Mutating a minibinder against a bacterial MIP18 family-like domain-containing protein

Target sequence: MEEKLMRALHEVLDPEYPVNVVDLGLVRGVAYDKGKARVRLTFTSLGCPCTEIIKEDIRNRLLQVEGVQEVEIEEVFEPWSAEDISPKGRLILLQLGVT

Starting minibinder sequence: PSSAEIRRRAERARRVLAVLERLARSLSPESRFYRRFEFLQSRLDEGLAAAPPSEESRDRVYAKHQPALAVLARAIARDSGSPEARRLVRRALQ

This is the structural model for those sequences.
């Protein structure tokens, strides 16, 4: 189940940097228990309204996964940095021309 | 990227933004698409306010945001089912 949840999260794009939230390093963990998906999500900046957009998109996408009836998203105190971007994410950003 | 390439992307970003402004008039303020538009607009405005006062610096800000604006415009056009919306977005991205 957790692998299926991670695959689904690869379809959720950041609204400012159109790269999926996993390759951007925003997803810090995922778990599943009895129909409930839990996602640990970090943030890129203080008070950014993009966080609420991303949470809504994650919730909507994971509720489409068979066996998921509820989604909990936990914001974690793990500051994000550009070093958290995966090699694949860095390649996509380069191809998009976003430095 | 060259100054000419940055300028071309900046002009494309401006065209997409104009289309987005037009399409957004038909969206509910509570729509996730409208909220994305407001977010991108605010980030663009912040970048322009912080940029040095030169045409090249402003073009770099517009060019930086062009991919996200394009993704949003395509998503709105697809969700609307409107051939006119799809045509407007396609023309803006040329």
């Amino acid at each position: 189940m957790e692998e299926k949840l991670m695959r689904a999260l690869h379809e959720v794009l950041d609204p400012e940097y159109p790269v999926n939230v996993v390759d951007l390093g925003l997803v810090r963990g995922v778990a599943y228990d009895k129909g409930k998906a839990r996602v640990r999500l970090t943030f890129t900046s203080l008070g950014c309204p993009c966080t609420e957009i991303i949470k809504e998109d994650i919730r909507n996408r994971l509720l489409q996964v068979e066996g998921v009836q509820e989604v909990e998203i936990e914001e974690v105190f793990e500051p994000w940095s550009a070093e958290d971007i995966s090699p694949k994410g860095r390649l996509i950003l380069l191809q998009l021309g976003v430095t | 990227p060259s100054s000419a390439e940055i300028r071309r992307r900046a002009e494309r970003a401006r065209r997409v933004l104009a289309v987005l402004e037009r399409l957004a008039r038909s969206l509910s303020p509570e729509s996730r698409f409208y909220r994305r538009f407001e977010f991108l607009q605010s980030r663009l405005d912040e970048g322009l306010a912080a940029a040095p006062p030169s045409e090249e610096s402003r073009d770099r800000v517009y060019a930086k945001h062009q991919p996200a604006l394009a993704v949003l415009a395509r998503a709105i056009a697809r969700d609307s089912g409107s051939p006119e919306a799809r045509r407007l977005v396609r023309r803006a991205l040329q």

All structures and binding effects described here come from computer modelling, not from measurement.

The first mutant carries A68V in binder helix 3, where the alanine rests against target E16. The modelled interaction gets much weaker, and no reliable complex is predicted. Valine's two extra methyl groups probably crowd a spot that suits a small side chain.

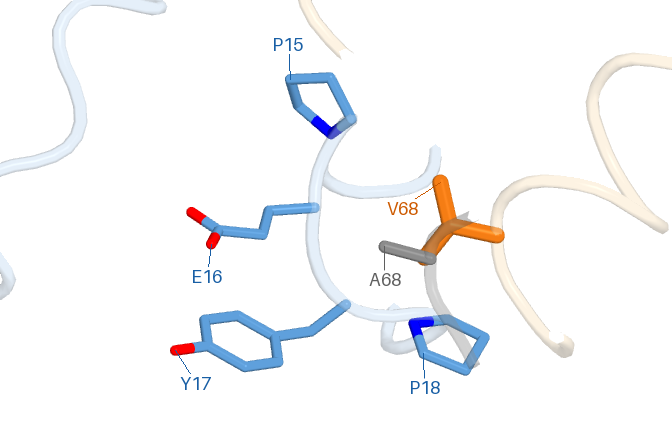
A68V beside target P15, E16, Y17 and P18, with the old side chain in gray, the new one in orange and target residues in blue. Each close-up shows one of several predicted models, with close polar atoms joined by dashes; a bond that most other predictions lack is treated as absent in the text.

F39R changes a helix 2 phenylalanine that packs against target P15, E16, P49, C50 and I53. This mutant is far inferior to the parent sequence by the score, and its placement is uncertain. A flexible, charged side chain is likely a poor substitute for a ring on this largely nonpolar patch.

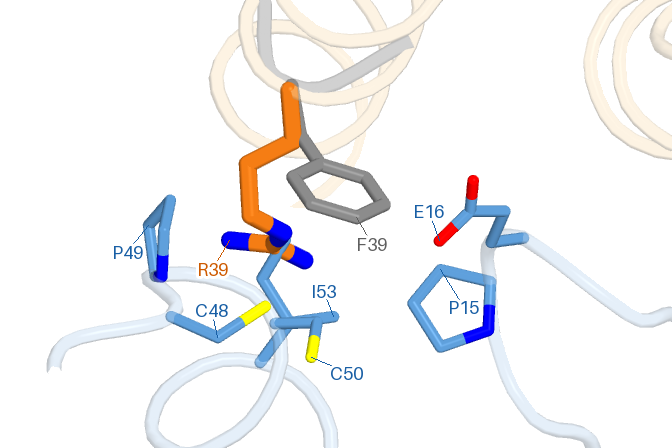
F39R laid onto the parent's pose, near target P15, E16, P49, C50 and I53.

One turn along, binder R43 lies against target E16 and forms a salt bridge with it. R43H is predicted to be very harmful, leaving no dependable binding mode. Histidine is shorter and mostly neutral, so it presumably cannot maintain the charge pair.

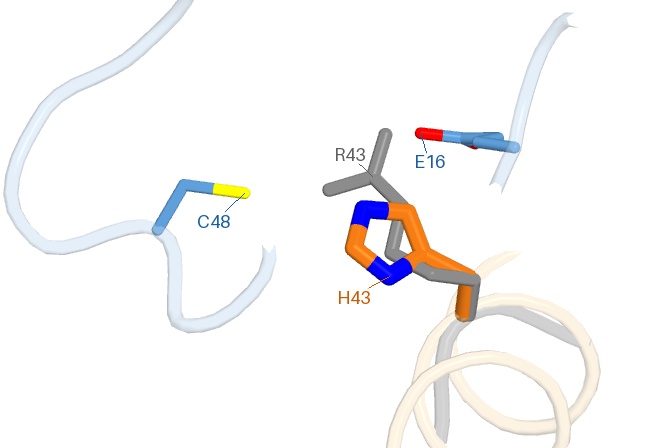
R43H laid onto the parent's pose, near target E16 and C48.

P1Q alters the binder's N-terminal residue, which has no consistent contact with the target. The mutant outperforms in silico and becomes the parent sequence. Q1 only grazes target G97, too little to explain the gain.

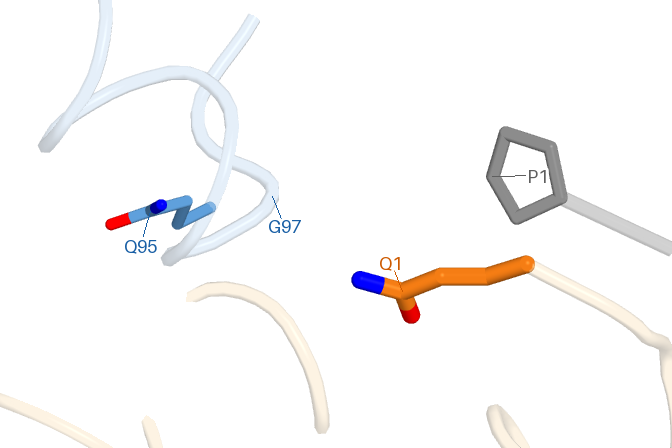
P1Q near target Q95 and G97.

A49L enlarges a residue in binder helix 2 that makes no lasting contact with the target. The mutation is predicted to be harmless but brings no real gain, so it is not kept. The leucine also stays clear of the interface.

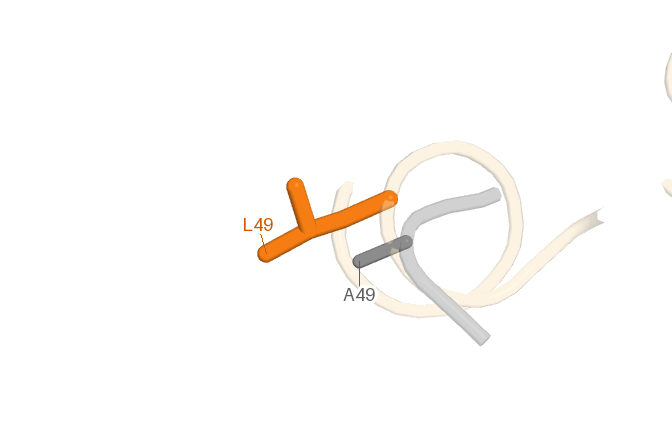
A49L, with no target residue close enough to be drawn.

In the current parent sequence, binder F39 packs against target E16, P49 and C50. With F39I, the modelled interaction weakens sharply and the complex cannot be positioned with confidence. Isoleucine is hydrophobic, but its branched shape probably cannot cover the same surface as a flat ring.

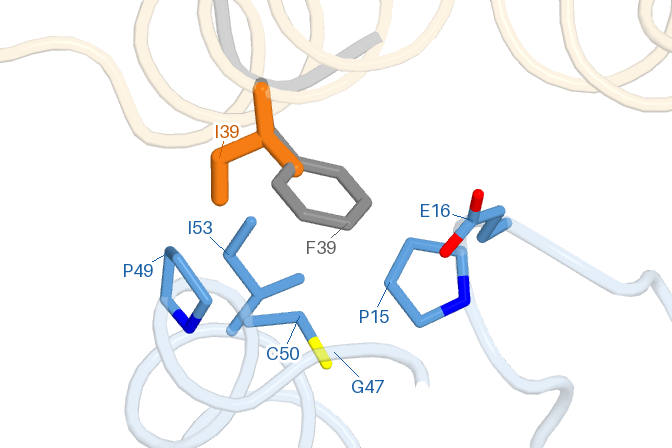
F39I laid onto the parent's pose, near target P15, E16, P49, C50 and I53.

F39L puts leucine in place of the same ring, against target E16, P49 and C50. It underperforms badly in silico, with no trustworthy pose. Leucine suits a helix better than isoleucine does, which suggests that the problem is the missing aromatic surface.

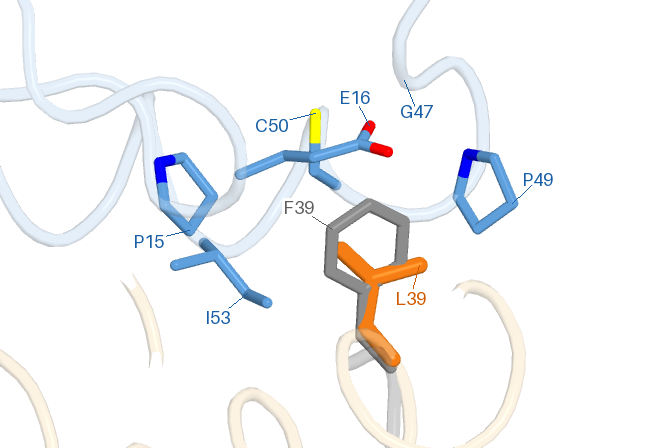
F39L laid onto the parent's pose, near target P15, E16, P49, C50 and I53.

In binder helix 1, R9 donates a hydrogen bond to the backbone of target L96. R9D is far inferior by the score, and the docking becomes uncertain. Aspartate is short, negative and unable to donate to a backbone carbonyl, any of which could account for the loss.

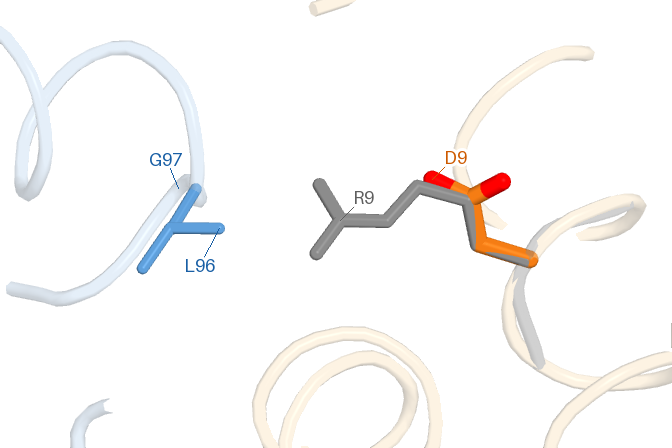
R9D laid onto the parent's pose, near target L96 and G97.

F39S places a small polar side chain where the binder's ring meets target E16, P49 and C50. The predicted harm is large, and no convincing complex emerges. Serine would leave most of this patch uncovered, consistent with a need for a broad aromatic group.

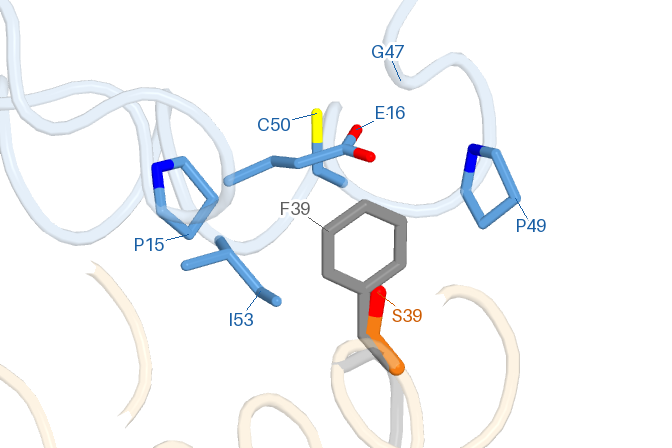
F39S laid onto the parent's pose, near target P15, E16, P49, C50 and I53.

R36K exchanges one positive residue for another in binder helix 2, where the arginine leans on target I53. The modelled interaction becomes much weaker, without a well-defined pose. Charge alone is evidently insufficient here, perhaps because lysine lacks arginine's flat, hydrogen-bonding end group.

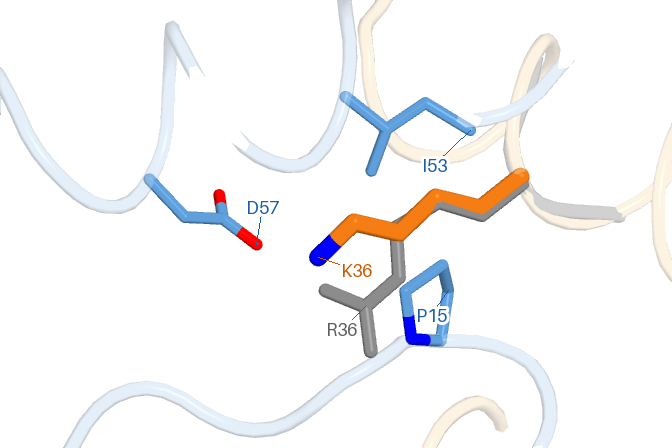
R36K laid onto the parent's pose, near target P15, I53 and D57.

H65K replaces a histidine in binder helix 3 that only brushes target E16. This mutant is superior by the score and becomes the parent sequence. K65 packs against E16 and forms a salt bridge with it. Lysine's reach and positive charge likely turn a marginal contact into a useful one.

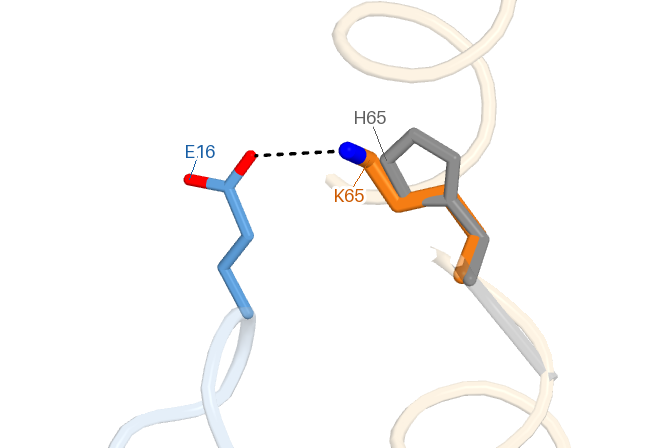
H65K beside target E16.

Binder R32, in helix 2, makes light contact with target E56, D57 and N60. R32K leaves the modelled interaction essentially unchanged, and the arginine is retained. K32 just reaches E56. Either positive side chain seems acceptable at this loosely engaged, acidic edge.

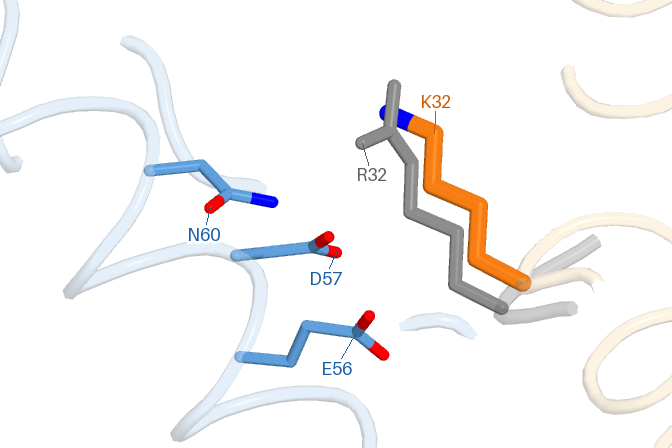
R32K near target E56, D57 and N60.

R32Y puts an aromatic residue at that same lightly touching position. The mutant underperforms the parent sequence in silico. Y32 packs against target D57 and hydrogen-bonds to it, but binder R36 loses its salt bridge with D57. That loss, along with the removal of a positive charge near acidic residues, may outweigh the new contacts.

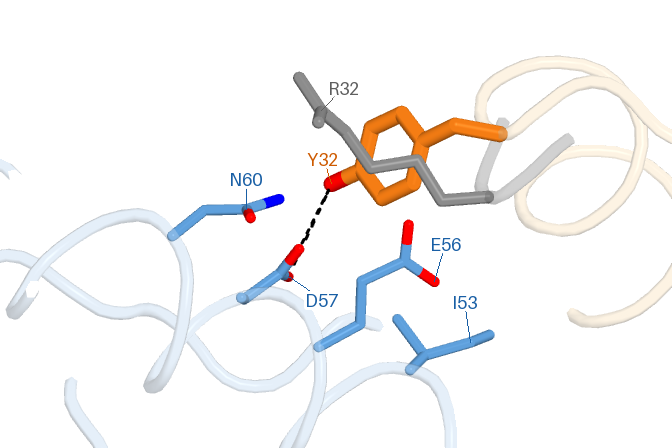
R32Y near target I53, E56, D57 and N60.

L40V shortens a leucine in binder helix 2 that makes only glancing contact with target P15 and E16. It is predicted to be strongly harmful, and the binder finds no reliable position. Such light contacts do not explain the effect, though valine may disturb the helix or its packing within the binder.

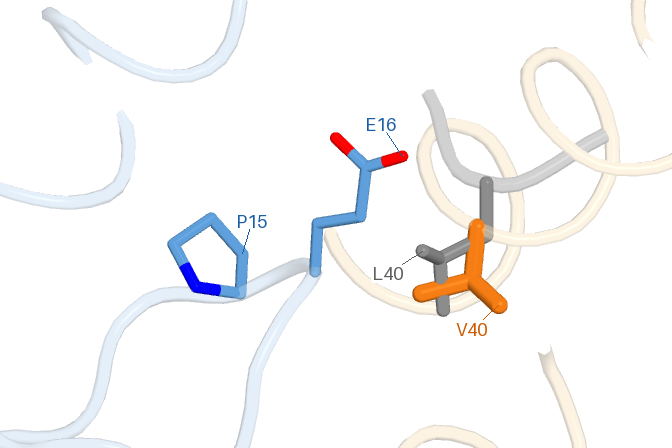
L40V near target P15 and E16.

R43H is now tested in the parent sequence containing Q1 and K65, where R43 still packs against target E16 and pairs with its charge. The mutant is far inferior by the score, again with an unresolved binding mode. The added salt bridge from K65 apparently cannot stand in for this arginine.

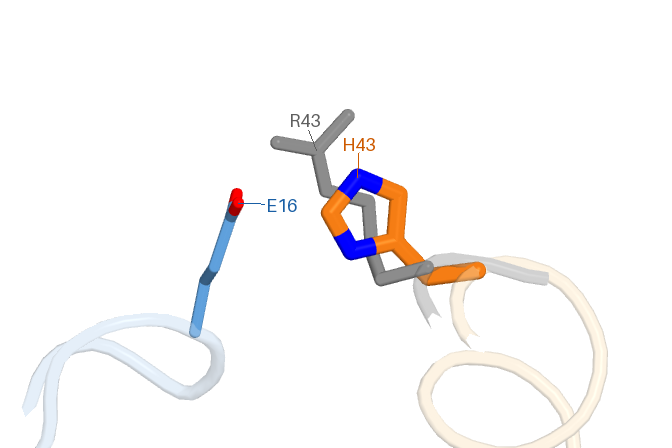
R43H beside target E16.

P67T changes a proline in binder helix 3 that nestles against target P18 and L96. The modelled interaction is greatly weakened, and no credible arrangement is found. Threonine probably fits these nonpolar residues less well, and removing the rigid proline may also reshape the helix.

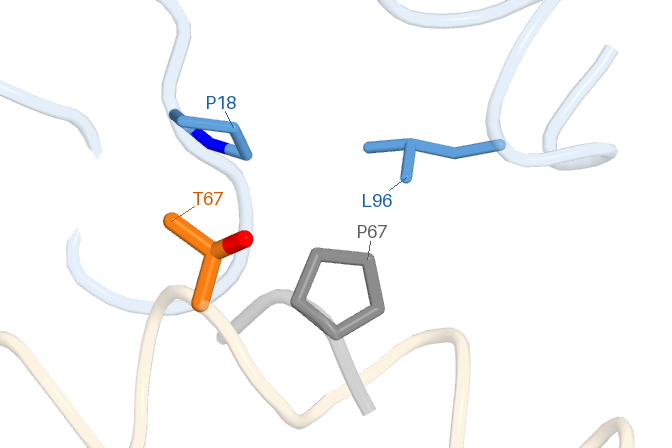
P67T near target P18 and L96.

R36H replaces a binder arginine that, in this parent sequence, packs against target I53 and forms a salt bridge with D57. The mutant outperforms by a wide margin in silico and is kept. H36 instead packs against target P15 and hydrogen-bonds to its backbone, while binder F39 loses its contact with I53. A compact, flat ring that grips the target's loop appears to be worth more than the contacts given up, and it is something lysine could not provide.

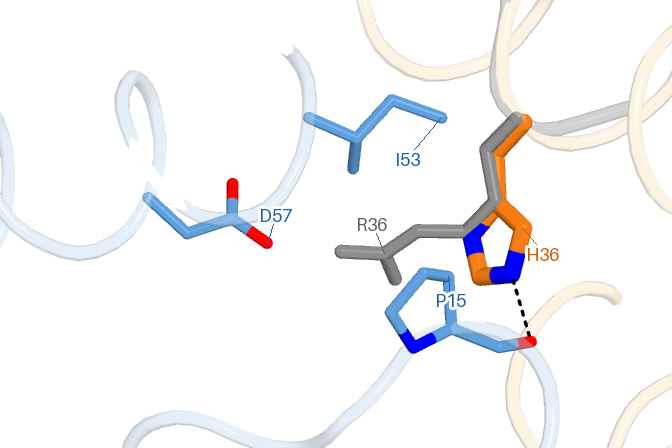
R36H near target P15, I53 and D57.

The best design combines P1Q, H65K and R36H. It is far superior to the starting minibinder by the score, and its interface is predicted with confidence.

Final sequence: QSSAEIRRRAERARRVLAVLERLARSLSPESRFYRHFEFLQSRLDEGLAAAPPSEESRDRVYAKKQPALAVLARAIARDSGSPEARRLVRRALQ

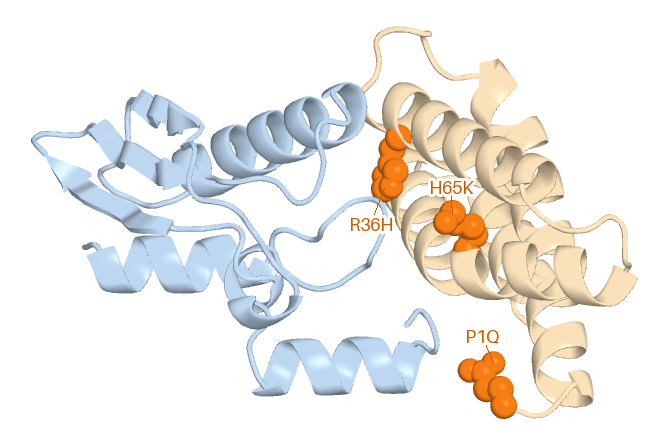
The final complex, with the target in pale blue, the binder in pale orange and the side chains that differ from the start as orange spheres.

The predictions favor a binder built around the target's P15, E16 and P18 loop and the adjacent P49 and C50. Binder position 39 calls for phenylalanine, since aliphatic, small polar and charged replacements all fare much worse. Target E16 is best met by long, positive side chains, R43 and K65, with a small alanine at binder position 68. At binder position 36, histidine hydrogen-bonding to the backbone of target P15 is preferred to arginine, and lysine is strongly disfavored.

Around this center, binder P67 and the untested V71 supply nonpolar contact with target P18, and binder R9 supplies a hydrogen bond to the backbone of target L96. Binder R32 and the untested R35 pair with target D57 and E56, with lysine tolerated at position 32. Glutamine is favored over proline at binder position 1, for no clear structural reason. The models argue against valine at binder positions 40 and 68, histidine at 43, threonine at 67, aspartate at 9 and tyrosine at 32.